# Reading a two-helix binder against a PAS-fold surface

The surface this binder covers is a greasy patch with charged edges. It belongs to a PAS fold-4 domain-containing protein from Acidithiobacillus; PAS domains are widespread sensory and signalling modules. The binder is a 64-residue minibinder that lays two helices across the patch. Structures and outcomes here are all computed, never measured.

Target sequence: MWKYIFTKHTQQQFPLGEQLYALLEVFPDAFFFKDGAGRWQIINEPAKRLFHLEGIPWKGKTDMELAEVHPDFREIHEACIADDEKAWQAKQLIVVEEKMVREDGHQATYETRKLPLFNGNGEALRQIEWVGFTMQRSSCVPNRS

Starting binder sequence: GINPFMTVEEAKAERRRQIHIEADSIAKQIDALIKSGDTSRENRERYGLLLARHVQLFFDDEAL

The two are predicted to dock like this:
Amino acid sequence: MWKYIFTKHTQQQFPLGEQLYALLEVFPDAFFFKDGAGRWQIINEPAKRLFHLEGIPWKGKTDMELAEVHPDFREIHEACIADDEKAWQAKQLIVVEEKMVREDGHQATYETRKLPLFNGNGEALRQIEWVGFTMQRSSCVPNRS
Amino acid sequence: GINPFMTVEEAKAERRRQIHIEADSIAKQIDALIKSGDTSRENRERYGLLLARHVQLFFDDEAL
Repeated sequence: MWKYIFTKHTQQQFPLGEQLYALLEVFPDAFFFKDGAGRWQIINEPAKRLFHLEGIPWKGKTDMELAEVHPDFREIHEACIADDEKAWQAKQLIVVEEKMVREDGHQATYETRKLPLFNGNGEALRQIEWVGFTMQRSSCVPNRS
Repeated sequence: GINPFMTVEEAKAERRRQIHIEADSIAKQIDALIKSGDTSRENRERYGLLLARHVQLFFDDEAL
């Protein structure tokens, strides 16, 4: 996959959509692209696993609609709606803590980044989100990179 | 002389060229992050921001 993207990287031969899709396939965190109305348009495999979406018709749905067709995740989708609104109001990248239920049945807190995007008129255009590591207590000074 | 006007088609072609140059640069940066083997939170955040910019470029290109 990476060699294909890199070696086919000429101005004229590789559609941007195929390039984006290939990049999403190798991204290790759950990644979500929602339109300005909050409808799920593009997600990757980690996102499908995180929300247990096998057999769920997720594409084009809002979190509220997903809560209806996937009621085991209703509370999580409702929390996402509230957190998405925080991103719209902040008008910049935010980091929020979101609780999820792991496969072993235990709750975990995840660090979710939400990036709201606006068109040239200041209207909501897209919101891009990715879920990273579970929050952990740290006894160390934030480290050198 | 100098032609003070760019045609609509010339402007679209130039914008598309610039979009693809930036998208290619993003793909190279993501490739470098993966080859580094660094899975830190900082690198995953950079990866996500690069993907977010690529999505913007994808939609800019579609709008031309």

On the target, Leu16, Leu20 and Leu23 offer a nonpolar helical face, while Phe31, Phe33, Ile128 and Trp130 add strand residues beside it. Charge sits among them: Asp29, Glu111, Arg113 and Arg126. In the starting model, binder helix 1 lies mostly along the target's helix, and helix 2 reaches over both the helix and the strands. Each mutant below is compared with the baseline, meaning the best design so far.

## 1. Asp31→Leu

Q: Residue 31 is on binder helix 1. What happens when its acid becomes a nonpolar leucine?

A: The mutant ranks higher and becomes the baseline. Asp31 makes only slight contact with the target's Trp2 and Phe6, whereas Leu31 packs against Trp2. Binder Ile34 also picks up contact with target Pro28. A likely reason is that a nonpolar side chain suits these nonpolar neighbours better than a charged one.

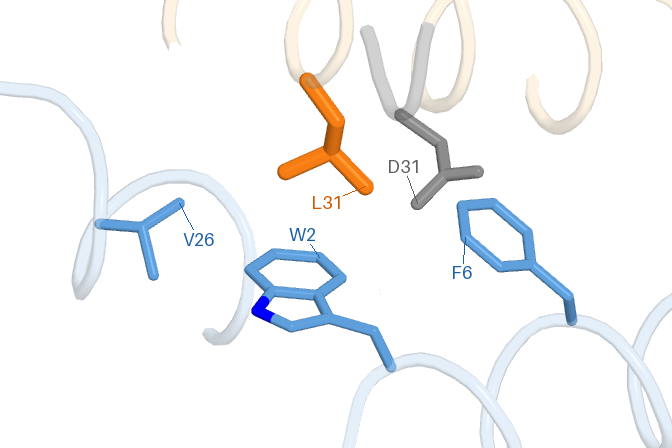
Asp31→Leu near target Trp2, Phe6 and Val26, with the old side chain gray, the new one orange and the target's residues blue. Each close-up shows one of several predicted models, with close polar atoms joined by dashes; the text counts only contacts that most of the models share.

## 2. Phe59→Ile

Q: Near the end of helix 2, can a branched aliphatic side chain replace the aromatic ring of Phe59?

A: The change is predicted to be neutral, so Phe59 stays. The phenylalanine packs on target Phe33, Ile42 and Arg126. Isoleucine keeps Phe33 and Arg126 and exchanges Ile42 for Leu117. Both side chains are nonpolar, which probably explains the tie.

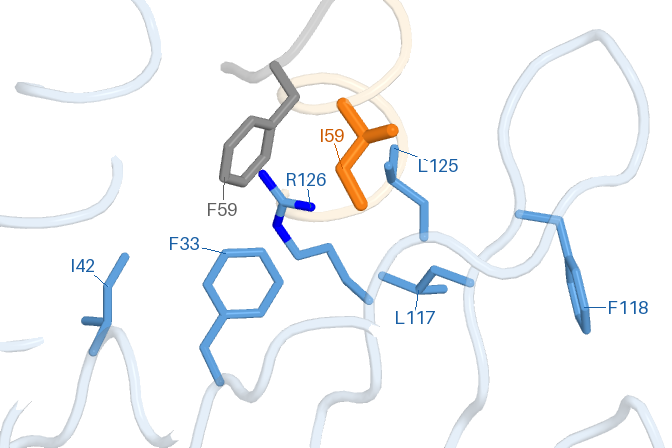
Phe59→Ile beside target Phe33, Ile42, Leu117 and Arg126.

## 3. Tyr47→Arg with Gln56→Glu

Q: Two positions on helix 2 change together: Tyr47 gains a positive charge and Gln56 a negative one. How does the pair fare?

A: Predicted binding is stronger, and both changes join the baseline. Tyr47 packs on target Phe27 and Pro28; Arg47 keeps those contacts and adds a salt bridge with Asp29. Glu56 packs on Leu117, which Gln56 only grazes. The new charge pairing at Asp29 may help, but the two changes arrive together, so neither can claim the gain.

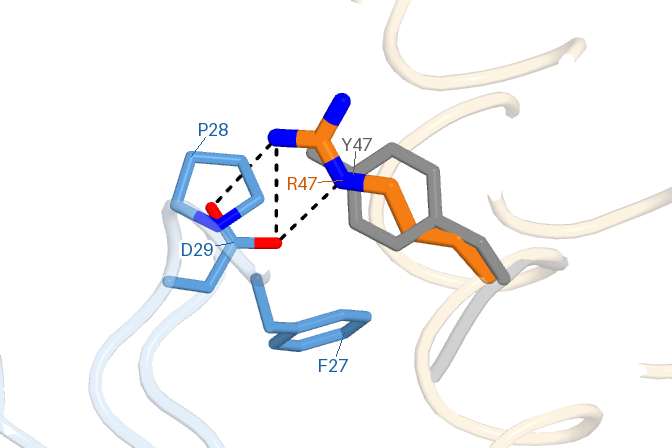
Tyr47→Arg near target Phe27, Pro28 and Asp29.

## 4. Glu45→Leu

Q: What if Glu45, on helix 2, loses its charge and becomes leucine?

A: The mutant ranks about level with the baseline, which keeps Glu45. The glutamate packs on target Leu93 and Arg113 and forms a salt bridge with Arg113. Leu45 retains only the packing on Arg113, and binder Arg41 now sits near that same positive charge. These losses suggest a penalty that the prediction does not show, and the contacts don't explain why.

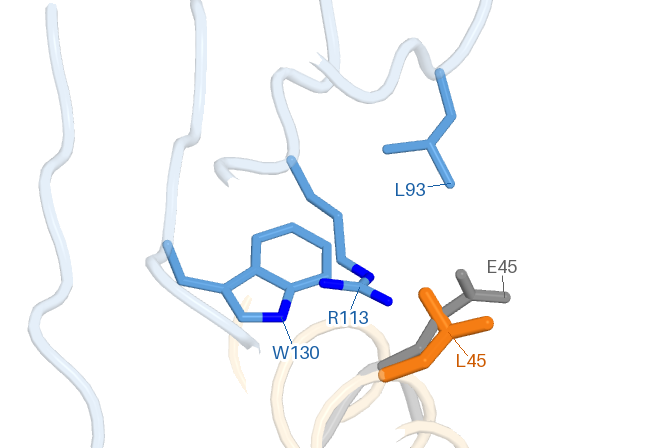
Glu45→Leu near target Leu93, Arg113 and Trp130.

## 5. His20→Ile with Gly48→Phe

Q: Helix 1 swaps His20 for isoleucine while helix 2 swaps tiny Gly48 for bulky phenylalanine. Does the added nonpolar surface help?

A: The modelled interface deteriorates, and neither change is kept. Residue 20 trades Leu16 for Phe14. Phe48 packs on target Phe31, Arg113, Ile128 and Trp130, where Gly48 makes only light contact. Meanwhile binder Arg41 loses its packing on Glu111, and Leu49 loses Trp130. Phe48's bulk may displace useful neighbours, though this pair alone cannot assign the blame.

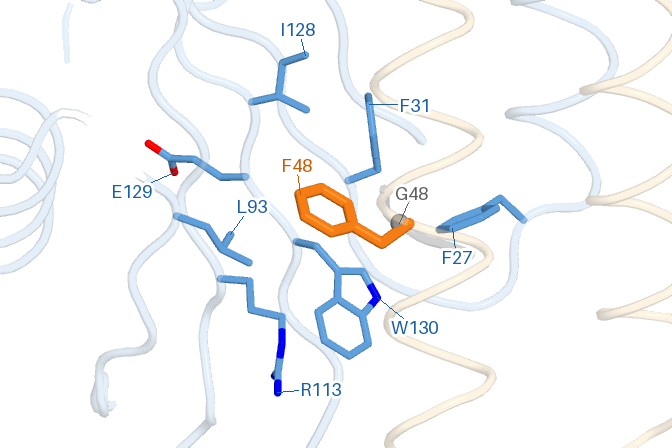
Gly48→Phe among target Phe31, Arg113, Ile128 and Trp130.

## 6. Ala23→Glu with Phe59→Leu

Q: Ala23 on helix 1 becomes a larger, charged glutamate, and Phe59 on helix 2 becomes leucine. What does the pair do?

A: It is predicted to diminish binding, so the baseline stands. Ala23 packs on target Leu16; Glu23 only brushes Gln19, and binder His20 loses Leu16 as well. Leu59 still packs on Phe33 and Arg126, just as Phe59 does. Placing a charge near nonpolar Leu16 is a plausible cause, but the changes are not tested separately.

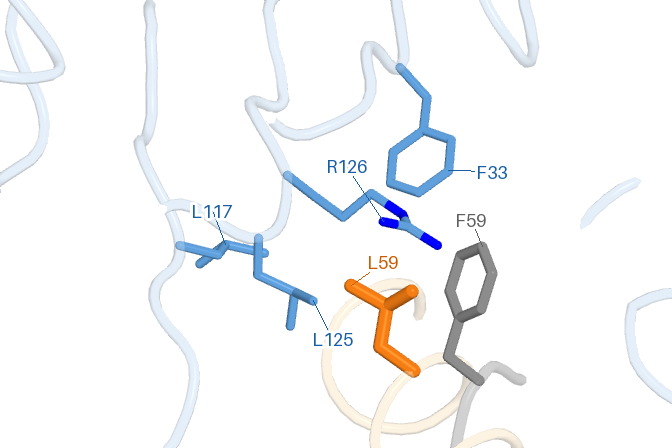
Phe59→Leu near target Phe33, Leu117 and Arg126.

## 7. Arg41→Met with Glu56→Thr

Q: Two charged residues on helix 2 become uncharged: Arg41 turns into methionine and Glu56 into threonine. Does the interface need them?

A: Apparently not both at once, since the pair is predicted to be neutral; the baseline is unchanged. Arg41 packs on target Glu111 and forms a salt bridge with it, while Met41 hardly meets Glu111 or Arg113. Thr56 likewise has only a faint contact with Leu117, on which Glu56 packs. The contacts alone would suggest a loss, so they leave this tie unexplained.

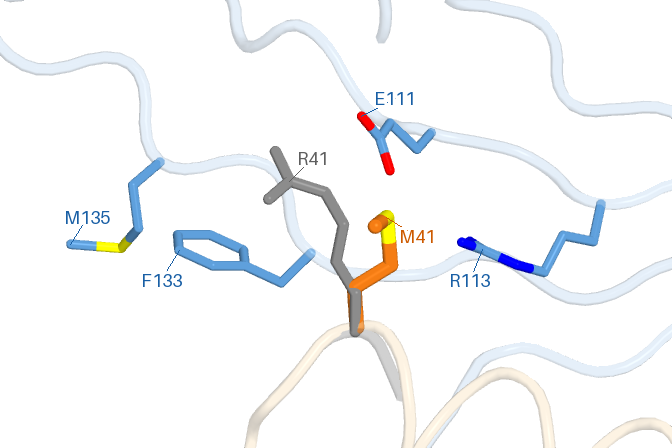
Arg41→Met near target Glu111, Arg113 and Phe133.

## 8. Glu56→Gln

Q: Position 56 returns to its original glutamine, this time alone. Does removing the negative charge matter?

A: It makes no clear difference, and Glu56 remains in the baseline. Both side chains pack on target Leu117, and they are similar in size. That shared contact probably accounts for the tie. It also means the earlier gain from the paired change cannot be pinned on Glu56.

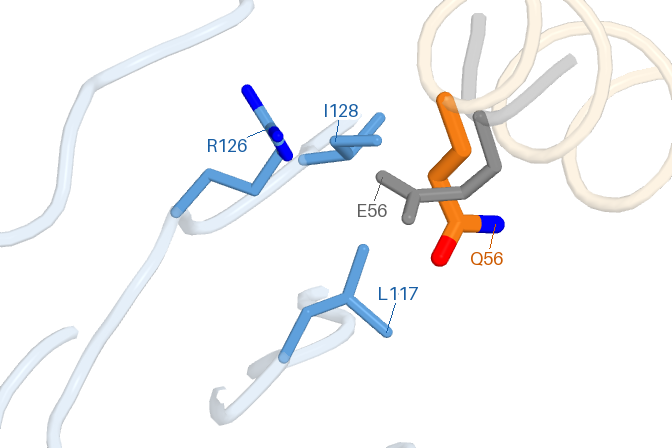
Glu56→Gln beside target Leu117, Arg126 and Ile128.

## 9. Leu51→Glu

Q: Leu51 sits on the target-facing side of helix 2. Will the interface accept a glutamate there?

A: The mutant ranks far lower and is dropped. Leu51 packs on target Leu23, Phe27 and Phe31. Glu51 still touches all three, plus Leu24, but now sets a negative charge among nonpolar side chains. That mismatch is the likely reason. Around it, binder Ala27 loses Leu23, Ile30 loses Phe27 and Ile34 loses Val26.

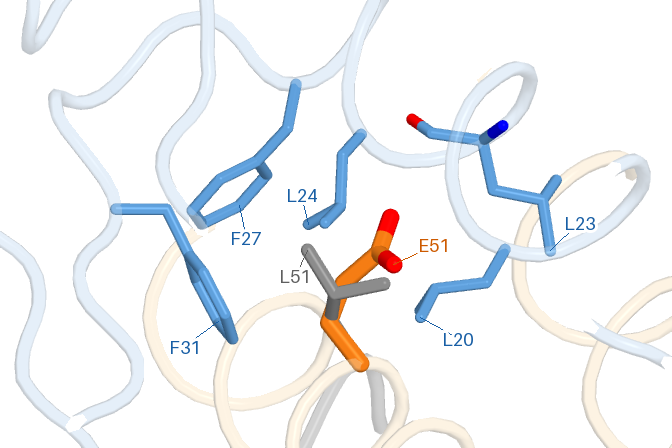
Leu51→Glu among target Leu23, Leu24, Phe27 and Phe31.

## 10. Ile26→Val with Arg47→Ala

Q: Ile26 on helix 1 is trimmed to valine, and Arg47 on helix 2 is cut back to alanine. Is the arginine missed?

A: Not detectably: predicted binding is about the same, and the baseline keeps both original residues. Residue 26 has no steady target contact in either form. Arg47 gives up its packing on target Pro28 and its salt bridge with Asp29, leaving Ala47 on Phe27. The salt bridge may therefore contribute little, although the accompanying valine keeps this from being a clean test.

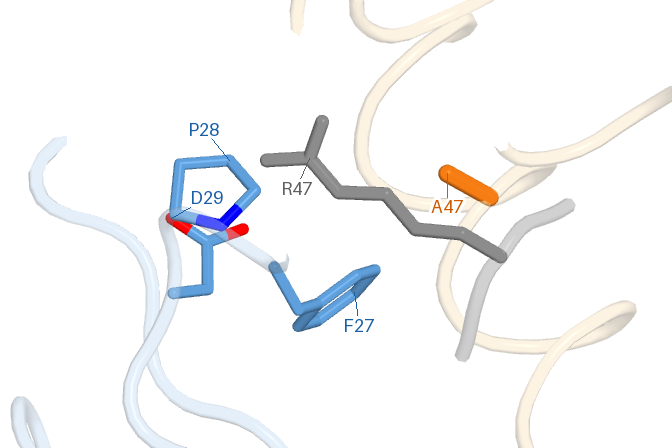
Arg47→Ala near target Phe27, Pro28 and Asp29.

## 11. Lys28→Ile with Leu31→Asp

Q: On helix 1, Lys28 becomes nonpolar isoleucine while Leu31 goes back to aspartate. Do the two balance?

A: The pair ranks about even with the baseline, which does not change. Lys28 has no steady target contact, but Ile28 packs on target Trp2 and Ile5. Leu31 packs on Leu23, while Asp31 shifts to Trp2. Nonpolar contact gained at 28 may offset what is lost at 31, a guess that separate mutants would have to settle.

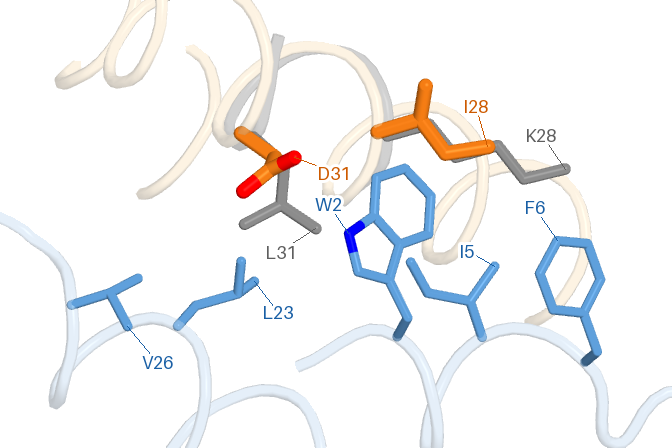
Lys28→Ile and Leu31→Asp near target Trp2, Ile5 and Leu23.

## 12. His20→Ala

Q: How much does the His20 side chain, on helix 1, contribute when it is cut back to alanine?

A: Little, it seems: the change is predicted to be neutral, and His20 stays. The histidine packs on target Leu16, and Ala20 has no steady contact at all. A single contact near the edge of helix 1's footprint may simply be worth little.

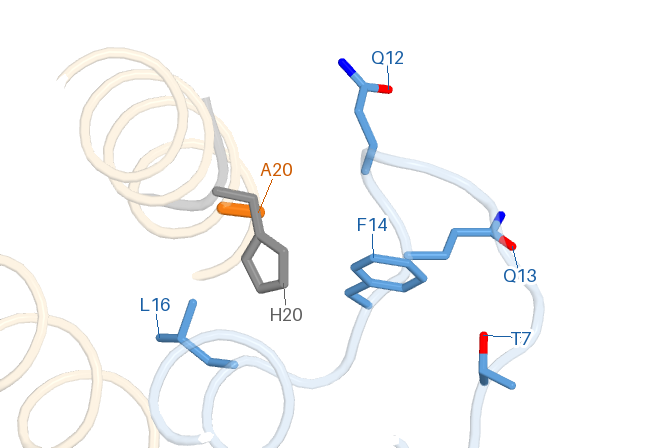
His20→Ala near target Phe14 and Leu16.

## 13. Leu49→Met

Q: Leu49 lies on helix 2. Does a longer, more flexible nonpolar side chain do better?

A: Neither better nor worse; the mutant matches the baseline, which keeps leucine. Leu49 packs on target Trp130. Met49 holds that contact and adds Leu115. Since both residues are nonpolar, the swap probably preserves what matters here.

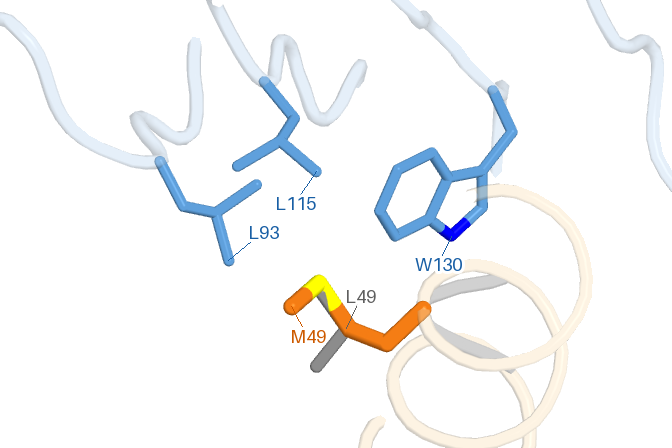
Leu49→Met beside target Leu115 and Trp130.

## 14. Val55→Ile

Q: Can Val55, on helix 2, take one more carbon?

A: Yes, but without benefit: predicted binding is essentially unchanged, and valine remains. Both side chains pack on target Leu20, Phe31 and Ile128. The extra carbon brings no new partner, which fits the tie.

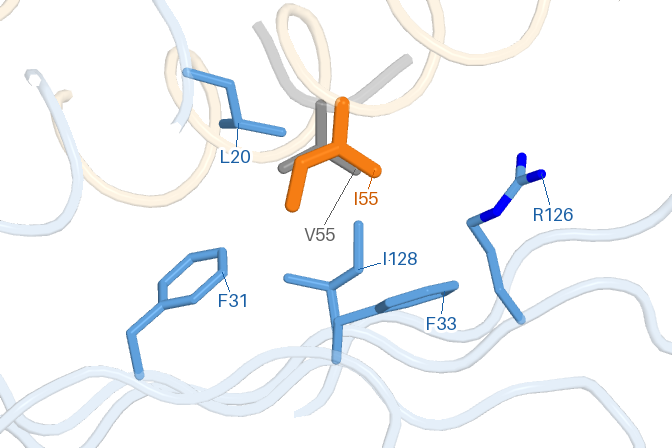
Val55→Ile among target Leu20, Phe31 and Ile128.

## 15. Ala52→Lys with Glu56→Gln

Q: Small Ala52 on helix 2 becomes a long, positive lysine, alongside Glu56→Gln. What follows?

A: The pair is predicted to be deleterious and is set aside. Ala52 packs on target Ile128, while Lys52 reaches Leu115, Leu117 and Ile128. Gln56 barely meets Leu117. Because Glu56→Gln alone is neutral against this same baseline, suspicion falls on Lys52, whose charge is a poor match for three nonpolar residues.

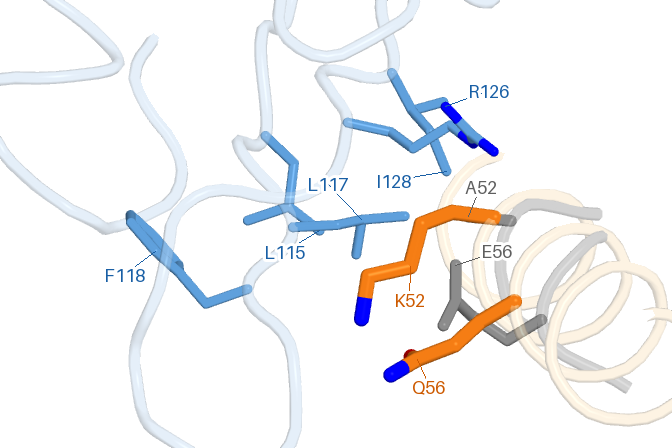
Ala52→Lys and Glu56→Gln near target Leu115, Leu117 and Ile128.

## 16. Leu31→Met with Arg41→Lys

Q: Two like-for-like changes come together: Leu31 on helix 1 becomes methionine, and Arg41 on helix 2 becomes lysine. Does either detail matter?

A: The mutant ranks alongside the baseline, so nothing is carried forward. Met31 keeps target Leu23 and adds Val26. Lys41 keeps both the packing and the salt bridge with Glu111. Nonpolar character at 31 and positive charge at 41 both survive, which likely explains the tie.

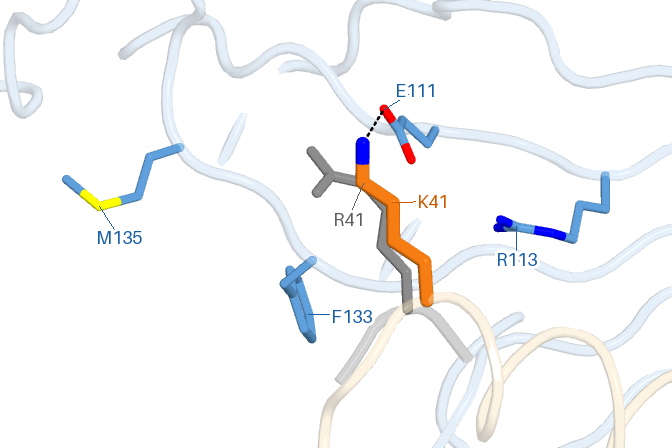
Arg41→Lys near target Glu111 and Arg113.

## 17. His54→Trp with Phe59→Glu

Q: On helix 2, His54 becomes a large tryptophan and Phe59 a charged glutamate. Can new contacts make up for the old ones?

A: No: predicted binding is much weaker, and the baseline holds. His54 hydrogen-bonds to target Gln19 and packs on Gln19, Leu20 and Leu23. Trp54 keeps the packing and adds Leu16, but loses the hydrogen bond. Glu59 gains a salt bridge with Arg126 and gives up Phe33. Losing nonpolar contact at 59 may weigh heavily, yet the pair leaves the blame shared.

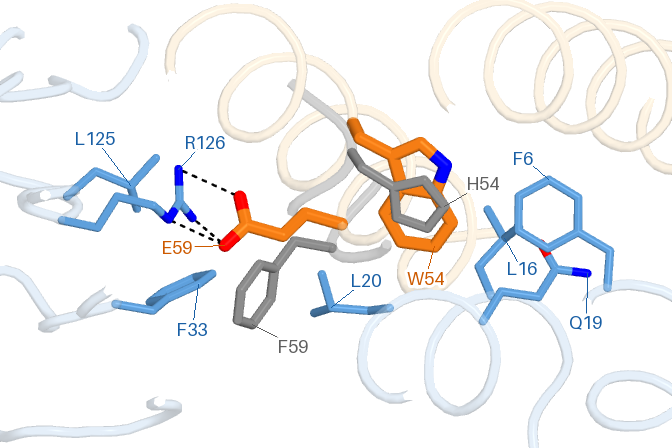
His54→Trp and Phe59→Glu near target Leu16, Gln19, Phe33 and Arg126.

## The best design

The best design is the starting binder with Asp31→Leu, Tyr47→Arg and Gln56→Glu. It ranks far higher than the start.

Final binder sequence: GINPFMTVEEAKAERRRQIHIEADSIAKQILALIKSGDTSRENRERRGLLLARHVELFFDDEAL

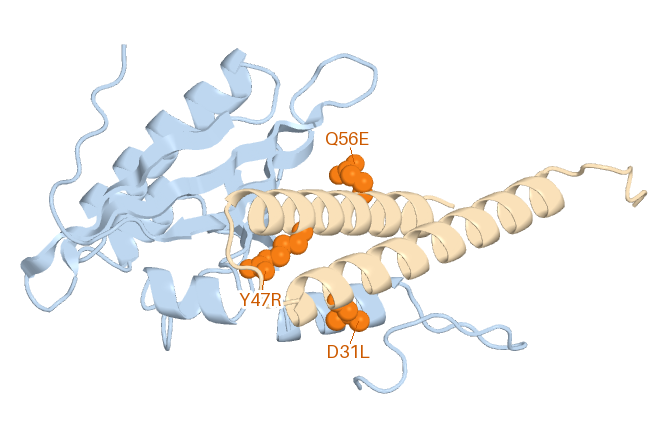
The whole final complex, with the target pale blue, the binder pale orange, and the changed residues Leu31, Arg47 and Glu56 as orange spheres.

## What this target wants from a binder

The predictions favor a nonpolar core on helix 2. Leu51 is its clearest member: it meets target Leu23, Phe27 and Phe31, and a charge there is heavily penalized. Positions 49 and 55 also sit against nonpolar residues and tolerate a change of nonpolar shape. Position 52 is best kept small and uncharged, since lysine is the likely culprit in its losing pair.

Position 59 appears to want a nonpolar side chain. Isoleucine matches phenylalanine there, while the pair containing glutamate falls far behind, though His54→Trp shares that result. Keeping His54, with its hydrogen bond to target Gln19, is the cautious choice.

On helix 1, leucine at 31 beats aspartate in the starting design, and a pair containing methionine holds level. The return to aspartate is also neutral when Ile28 comes with it, so the preference may depend on its surroundings. Bulk at 48 and charge at 23 are worth avoiding, with the caution that each is tested only in a pair.

The charged rim is more forgiving. Arg41, Glu45 and Arg47 pair sensibly with target Glu111, Arg113 and Asp29, yet mutants lacking any one of these salt bridges rank about the same. Position 56 accepts glutamate or glutamine. The predictions favor protecting the nonpolar core first and treating rim charges as adjustable.